Engineer: The target is an SMI1/KNR4 family protein from Eubacteriales, and the sequence may be just one domain of it.
Target sequence: MKEIYLDESEEKLTVDEIQSFEKKIGKIFPNDFKKFLLKSNGGYPREELFTHPFIEINPNTNIEFVQETDVEKFFSLNEMEFEYGDIVDEDYISEEYVPFARTSFGNLLLIRLDESEFNGNIYFSNHDLFNSKKNKFTISKVCNSFNEFIDSLYSIGD
The binder is a 78-residue minibinder.
Starting design, the first reference: SKKEKRQRERLKKLVKILLHRVRKALALIRSGNDSPSVQEELEQTLLYIRRAFSMLMEGGEPDEKEELMKRLAAVIAE
What does the site look like?

Analyst: It mixes greasy and acidic surface. Phe50, Phe65, Val66 and Phe105 offer hydrophobic patches, while Glu8, Glu48, Glu68, Asp70 and Asp128 bring negative charge. The binder covers it with helix 1 and helix 2. All structures and effects discussed here are computed from modelled interfaces; none has been measured.

Engineer: First mutant: histidine in place of Gln44 and valine in place of Ile49, both in helix 2. What happens?

Analyst: Predicted binding is essentially unchanged, so the reference stays. Gln44 rests against the target's Phe65, and His44 does the same. Residue 49 has no steady target contact in either version. Elsewhere, the binder's Arg21 loses its packing on Glu68 and Tyr48 lets go of Gln67, without a clear predicted cost. Histidine probably offers enough surface to keep Phe65 covered.

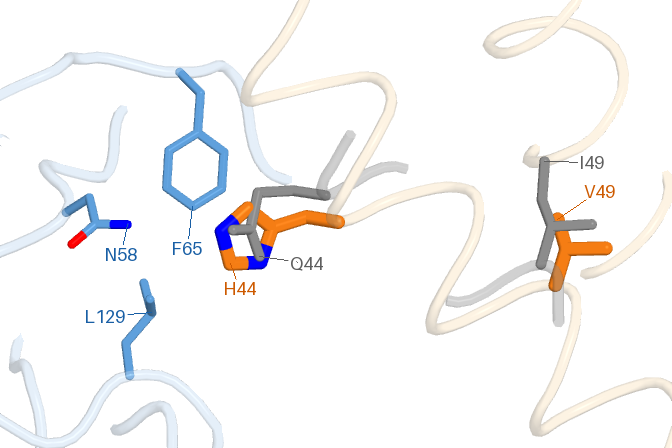
Histidine in place of Gln44, with the old side chain gray, the new one orange and target residues Asn58, Phe65 and Leu129 blue. Only one of the repeated predictions is pictured each time, with dashes for its possible hydrogen bonds; a bond that most other predictions lack is treated as absent in the text.

Engineer: Next, tyrosine in place of Arg10 in helix 1, with arginine in place of Glu41 in helix 2?

Analyst: Predicted affinity is much lower, and the reference is kept. Arg10 forms a salt bridge with the target's Asp70 and packs on Glu48, Phe50 and Glu72; Glu41 lies against Val66. The mutant has no reliable modelled placement, so its new contacts can't be read. Losing a positive charge among acidic residues may hurt, but the pair doesn't show which substitution is responsible.

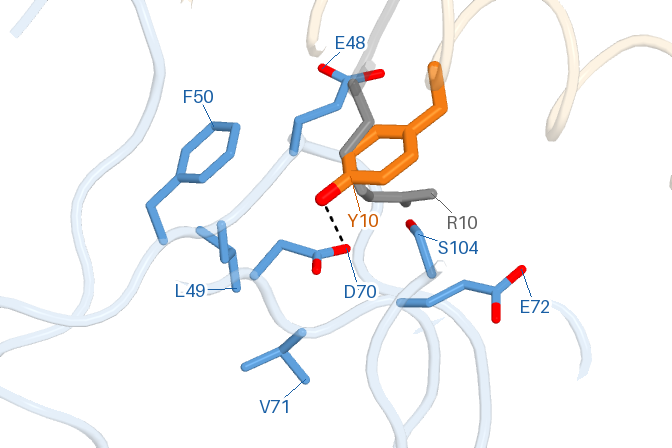
Tyrosine in place of Arg10, shown with target residues Glu48, Phe50, Asp70 and Glu72 among its neighbors.

Engineer: And lysine in place of Arg10 together with arginine in place of Tyr48, in helix 2?

Analyst: Predicted binding is reduced, so neither is carried forward. Lys10 still touches Glu48 and gains a hydrogen bond to the backbone of Val71, but the salt bridge with Asp70 is gone. Tyr48 hydrogen-bonds to Gln67 and Asn107; Arg48 keeps the Gln67 bond and the packing on Phe105, loses Asn107 and picks up the backbone of Glu68. The lost salt bridge is a plausible cause, though the two changes can't be separated here.

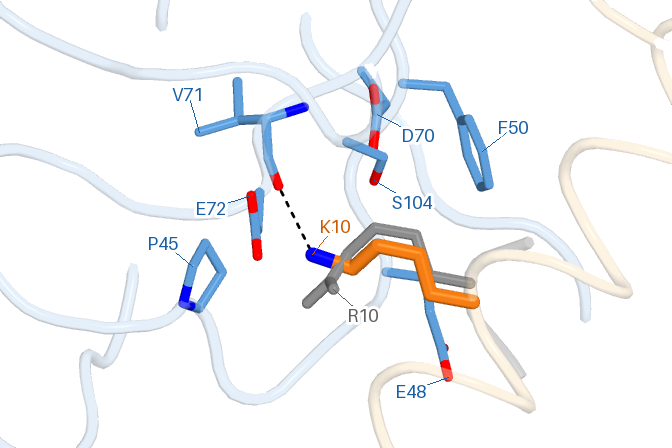
Lysine in place of Arg10, with target residues Glu48, Phe50, Asp70, Val71 and Glu72 nearby.

Engineer: What does histidine in place of Gln44 do by itself?

Analyst: It leaves predicted binding about where it was, and the reference stands. His44 keeps the contact with Phe65 and adds one with Leu129, while Arg6 gains a hydrogen bond to the backbone of Arg46. These extras bring no visible predicted gain. Either side chain seems able to cover this patch.

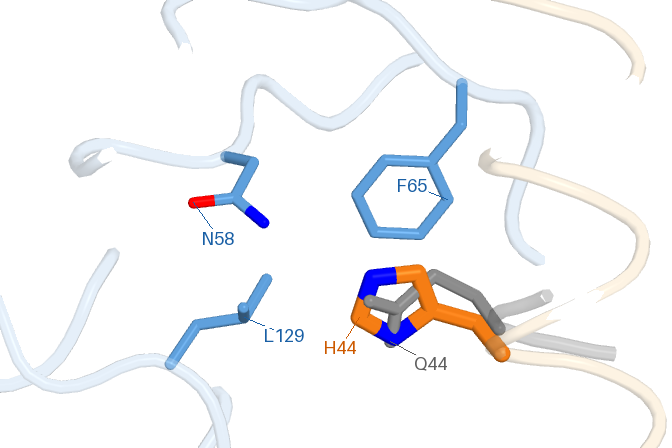
Histidine in place of Gln44, beside target residues Asn58, Phe65 and Leu129.

Engineer: Now methionine in place of Glu40 and asparagine in place of Arg51, both in helix 2?

Analyst: Lower predicted affinity; the reference is unchanged. Glu40 hydrogen-bonds to the target's Asn58 and packs on Ile63 and Phe65, while Arg51 pairs with Asp128 and lies on Phe105. The mutant's pose is too uncertain to show what replaces them. Both substitutions remove a charge, and either loss could contribute.

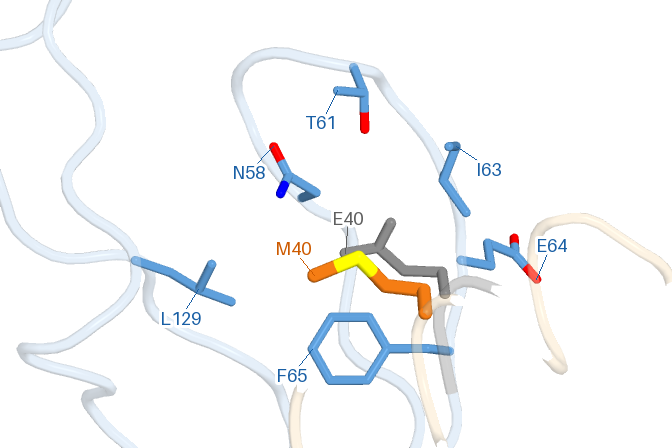
Methionine in place of Glu40, with target residues Asn58, Thr61, Ile63, Glu64, Phe65 and Leu129.

Engineer: Lysine in place of Arg10, this time alone?

Analyst: Predicted binding is again reduced, and Arg10 stays. No trustworthy pose emerges, so the replacement contacts are unknown. The single substitution does show that lysine here is enough to lower the prediction. Since the positive charge is kept, arginine's larger, differently shaped head group may matter.

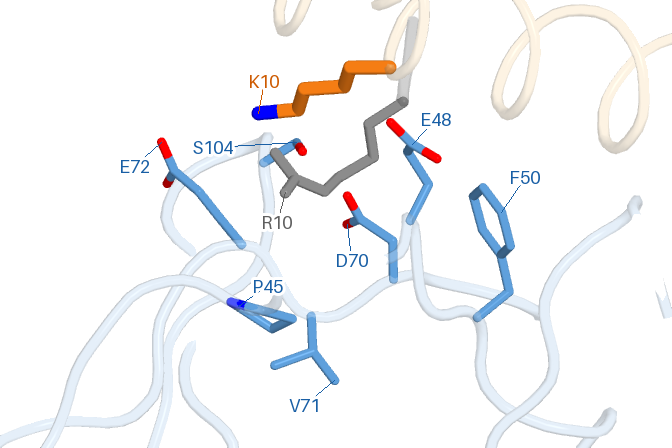
Lysine in place of Arg10, laid onto the earlier design's pose, with target residues Glu48, Phe50, Asp70 and Glu72 among those drawn.

Engineer: Glutamine in place of Glu40?

Analyst: Predicted binding is unchanged, and the reference keeps Glu40. Gln40 retains the hydrogen bond to Asn58 and the packing on Phe65, but not Ile63. Nearby, Glu41 gains Phe65 and the backbone of Val66, and Leu47 reaches Asp128; Arg10 loses Phe50 and Asp70. Glutamine is similar in size and still polar, which probably explains the tolerance.

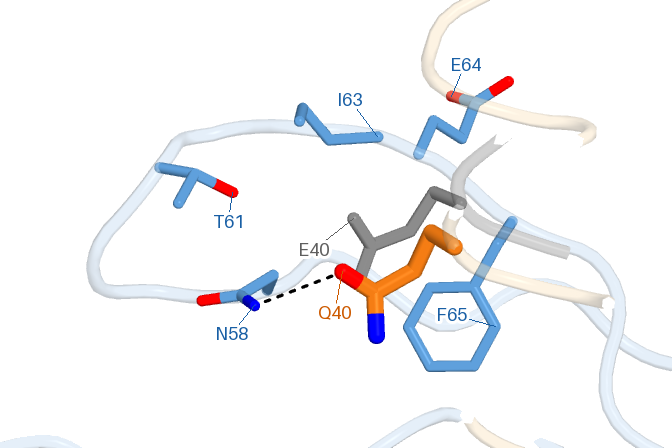
Glutamine in place of Glu40, with target residues Asn58, Thr61, Ile63, Glu64 and Phe65.

Engineer: Phenylalanine in place of Glu41?

Analyst: Predicted affinity is much higher, and this mutant becomes the reference. Glu41 packs on Val66, whereas Phe41 makes only light contact with Val66 and Phe65. The whole pose shifts: Arg6 trades a salt bridge with Asp7 for one with Glu8, Lys16 gains one with Glu48, and Lys3 leaves Tyr44. A hydrophobic ring likely suits this greasy patch better than a charge, but the direct contacts are too slight to account for so large a gain.

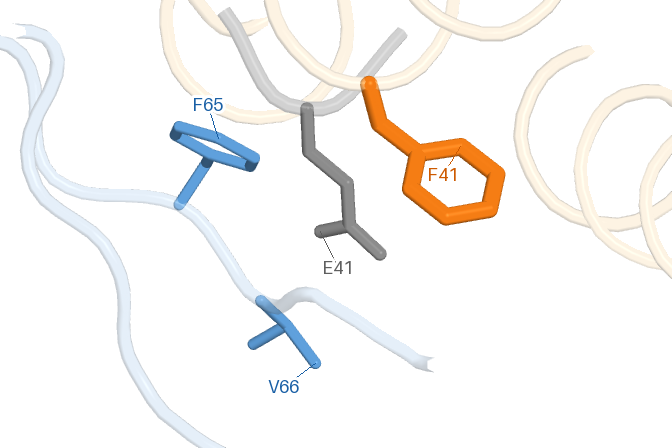
Phenylalanine in place of Glu41, with target residues Phe65 and Val66.

Engineer: With Phe41 in place, what about phenylalanine in place of Gln44?

Analyst: No real change in predicted binding, so Gln44 remains. In this reference it packs on Phe65 and hydrogen-bonds to Gln67. Phe44 gives up that bond but touches Phe65, Asn126, Asp128 and Leu129; Glu40 also loses a hydrogen bond to Thr61. The broader contact may simply offset the lost polar ones.

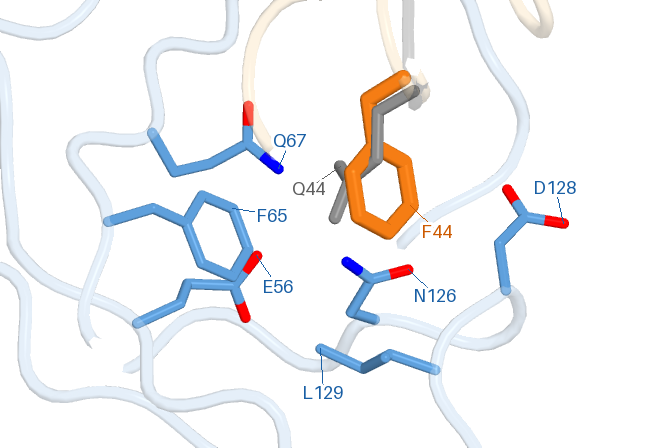
Phenylalanine in place of Gln44, with target residues Glu56, Phe65, Gln67, Asn126, Asp128 and Leu129.

Engineer: Valine in place of Leu14 in helix 1, plus isoleucine in place of Leu47 in helix 2?

Analyst: Predicted binding is strongly reduced, and both leucines stay. Leu14 packs on the target's Phe105, and Leu47 on Asp128. The mutant can't be placed with confidence. Valine is smaller and may cover Phe105 less well, but the share of each substitution is unknown.

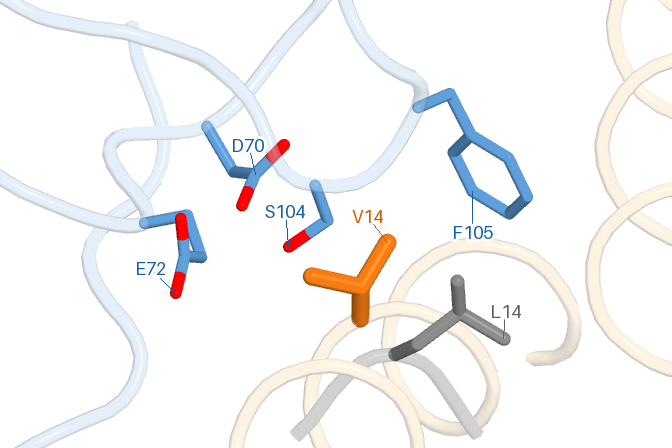
Valine in place of Leu14, laid onto the earlier design's pose, with target residues Asp70, Glu72, Ser104 and Phe105.

Engineer: Glutamate in place of Ile17, in helix 1?

Analyst: Much lower predicted affinity; Ile17 is kept. It packs on Glu48, Phe50 and Asp70. Glu17 still touches Phe50 and Asp70 and adds Phe105, yet it sets a negative charge close to Asp70. Tyr48 gains a bond to Gln67, while Lys24 loses Tyr154, Ser37 loses Phe65 and Glu40 loses Thr61. Repulsion between like charges is the likely problem.

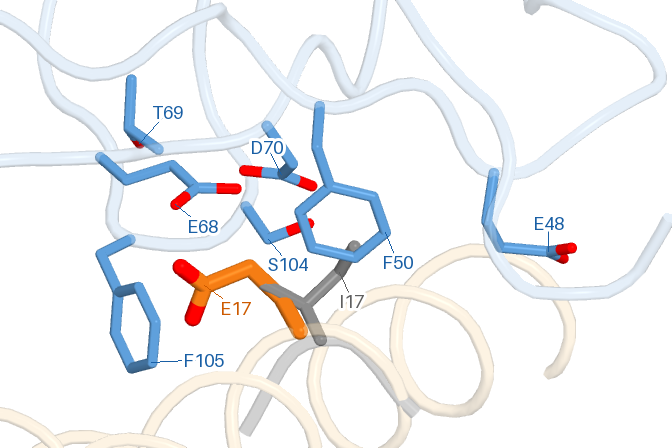
Glutamate in place of Ile17, with target residues Glu48, Phe50, Asp70 and Phe105 among those drawn.

Engineer: Tyrosine in place of Arg6 and histidine in place of Lys16, both in helix 1?

Analyst: Predicted binding falls sharply, and the reference holds. Arg6 pairs with Glu8 and packs on Tyr44; Lys16 pairs with Glu48. What the new side chains do is unclear, because the model settles on no dependable pose. Weakening two positive charges that face acidic residues is a reasonable suspect, with no way to divide the effect.

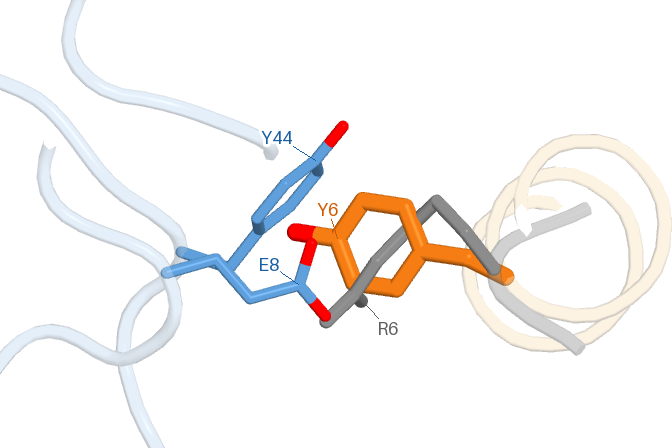
Tyrosine in place of Arg6, laid onto the earlier design's pose, with target residues Glu8 and Tyr44.

Engineer: Leucine in place of Arg10, now in the shifted pose?

Analyst: Predicted affinity is about the same, so Arg10 stays in the reference. Here Arg10 bridges to Glu72 but also sits near the target's Arg102, a like charge. Leu10 packs on Tyr44 and Glu72 instead, and Gln44 loses Phe65. Losing an attraction and a repulsion together may roughly cancel.

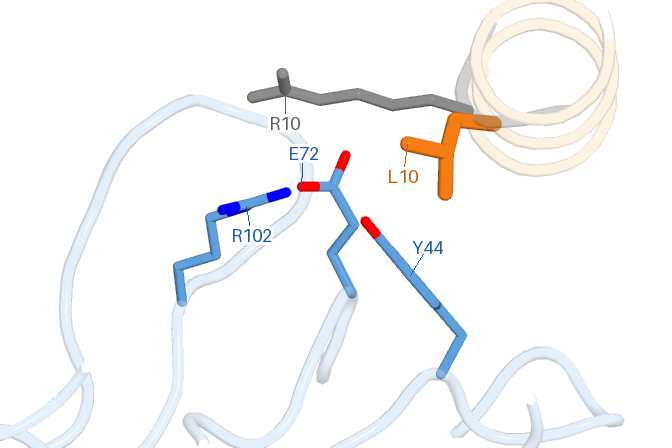
Leucine in place of Arg10, with target residues Tyr44, Glu72 and Arg102.

Engineer: Methionine in place of both Leu14 and Lys24, in helix 1?

Analyst: Predicted binding is far weaker, and neither is adopted. Leu14 covers Phe105; Lys24 forms a salt bridge with Glu68 and a hydrogen bond to Tyr154. The mutant's contacts can't be read from so uncertain a model. Methionine can't replace lysine's charge, which may matter, but position 14 could be equally to blame.

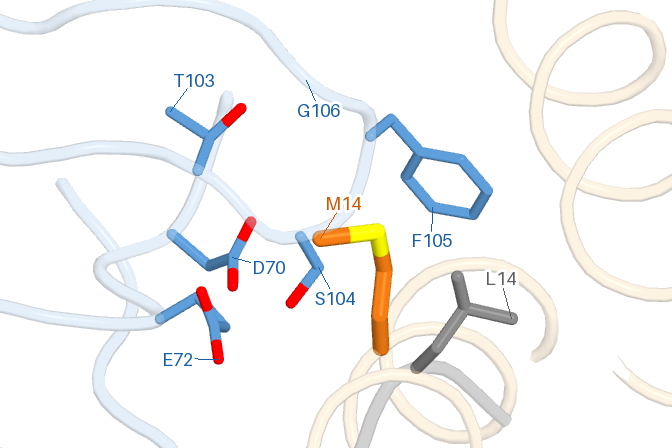
Methionine in place of Leu14, laid onto the earlier design's pose, with target residues Asp70, Glu72 and Phe105 among those drawn.

Engineer: Glutamate in place of Arg6 and leucine in place of Ser37, at the start of helix 2's contacts?

Analyst: Predicted affinity is lower, so the reference is unchanged. Arg6's salt bridge with Glu8 becomes a clash of like charges. Ser37 hydrogen-bonds to the backbone of Glu64 and touches Phe65; Leu37 only packs on those two. Arg10, Lys16 and His20 gain contacts with Tyr44, Ile156 and Tyr154, while Lys24 and Glu40 lose some. The charge reversal probably hurts, though leucine's part is unresolved.

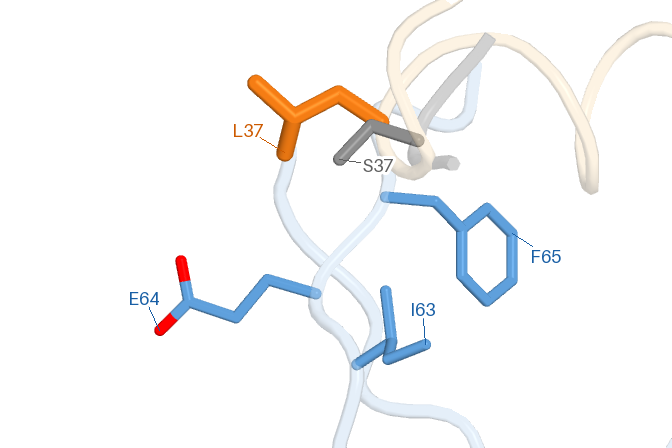
Leucine in place of Ser37, with target residues Ile63, Glu64 and Phe65.

Engineer: Phenylalanine in place of Arg21 in helix 1 and lysine in place of Arg51 in helix 2?

Analyst: Predicted binding is improved, and both substitutions join Phe41 in the new reference. Arg21 hydrogen-bonds to Gln67 and the backbone of Glu68; Phe21 packs on Phe50, Glu68, Thr69 and Phe105. Lys51 repeats Arg51's contacts: Phe105, its backbone, and the salt bridge with Asp128. The new aromatic contacts are the more visible difference, but the pair was never split.

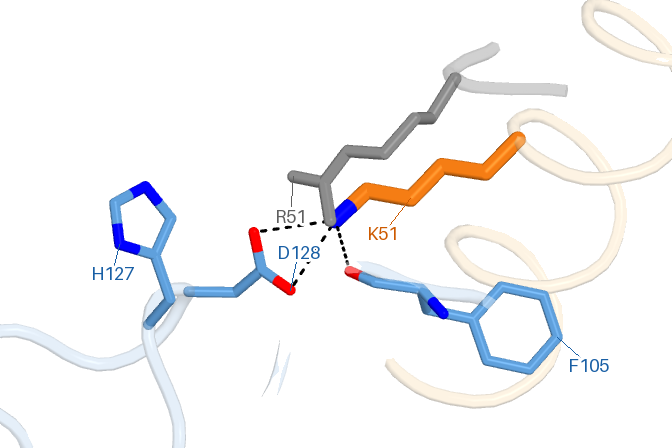
Lysine in place of Arg51, with target residues Phe105, His127 and Asp128.

Engineer: From there, methionine in place of Gln44 and glutamate in place of Lys51?

Analyst: Predicted binding is unchanged, and the reference stays. Gln44 now hydrogen-bonds to Gln67 and Asn126 besides packing on Phe65; Met44 keeps only Phe65. Lys51's salt bridge gives way to a negative charge near Asp128, though Glu51 still touches Phe105. That repulsion would be expected to cost something, and the contacts don't explain why no loss appears.

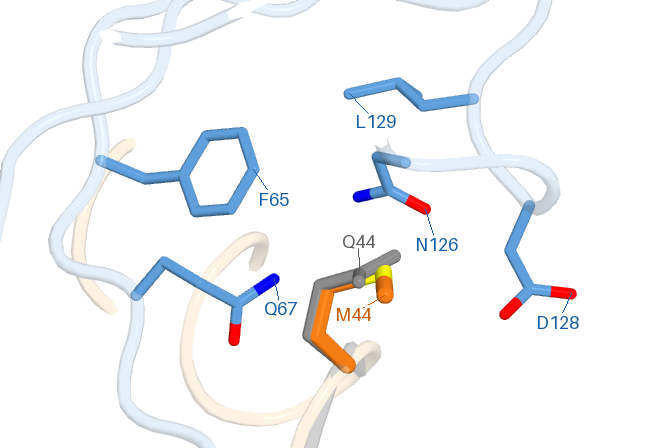
Methionine in place of Gln44, with target residues Phe65, Gln67, Asn126, Asp128 and Leu129.

Engineer: Histidine in place of Gln44 against this reference?

Analyst: About equal in predicted affinity, so Gln44 is retained. His44 packs on Phe65 and Leu129 but lacks the bonds to Gln67 and Asn126. Added packing may compensate for lost polar contact.

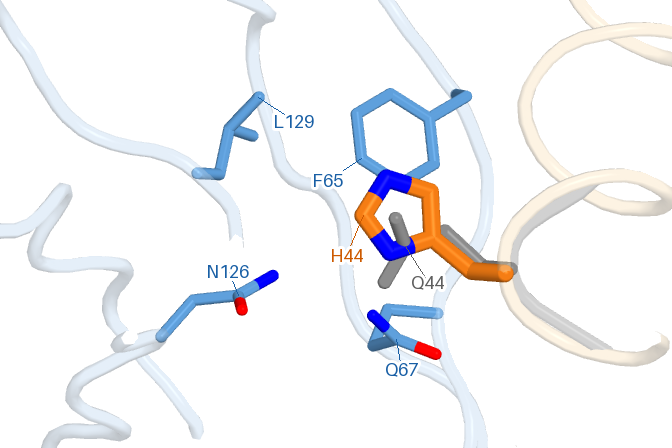
Histidine in place of Gln44, with target residues Phe65, Gln67, Asn126 and Leu129.

Engineer: Tyrosine in place of Phe41?

Analyst: Predicted binding holds steady, and Phe41 remains. Both rings pack on Val66, and Tyr41 adds a hydrogen bond to Glu68. The shared aromatic ring probably matters more than the extra hydroxyl.

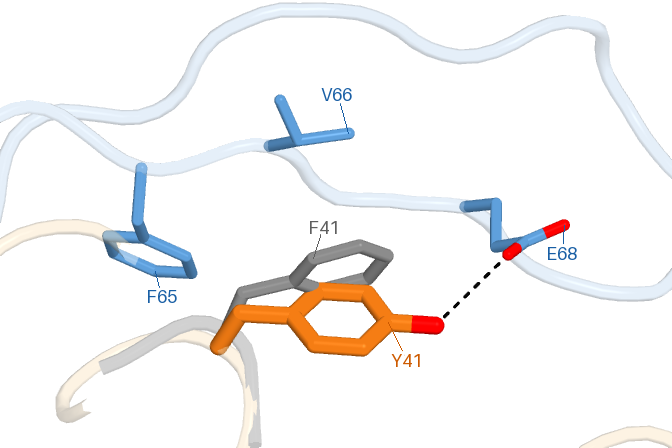
Tyrosine in place of Phe41, with target residues Phe65, Val66 and Glu68.

Engineer: Which design finishes best?

Analyst: The one carrying Phe21, Phe41 and Lys51, with predicted affinity far higher than the start's.
Final design: SKKEKRQRERLKKLVKILLHFVRKALALIRSGNDSPSVQEFLEQTLLYIRKAFSMLMEGGEPDEKEELMKRLAAVIAE

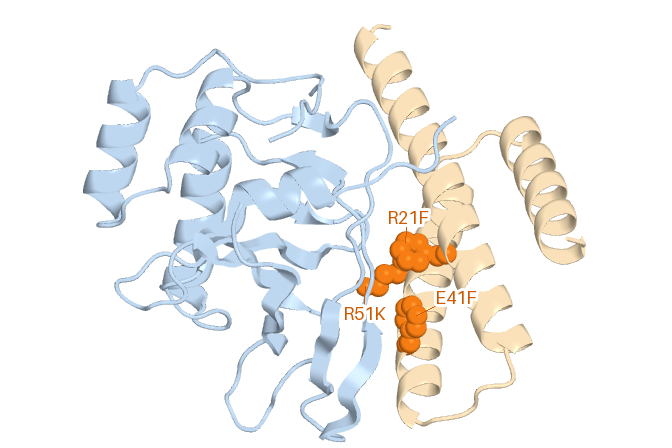
The whole final complex, with the target pale blue, the binder pale orange and the side chains that differ from the start as orange spheres.

Engineer: So what does this target want from a binder?

Analyst: The predictions favor an aromatic side chain at position 41, near Phe65 and Val66: phenylalanine and tyrosine rank alike, both ahead of glutamate. They also favor phenylalanine at 21, over Phe50 and Phe105, though it was tested only alongside Lys51. Position 17 should stay hydrophobic, with no acid near Asp70. Leucine at 14 looks worth keeping, but both replacements came in pairs.

Basic residues at 6, 16 and 24 suit the acidic rim, again with paired evidence. Arginine at 10 depends on the pose: lysine lowers the prediction in the original one, while leucine is tolerated after the shift. At 40, a polar side chain that can bond to Asn58 is enough. Position 44 is permissive, accepting glutamine, histidine or phenylalanine, and methionine in a pair. Position 51 is less clear, since even glutamate passes in company. Above all, avoid placing new negative charge against the target's acids at 6 and 17.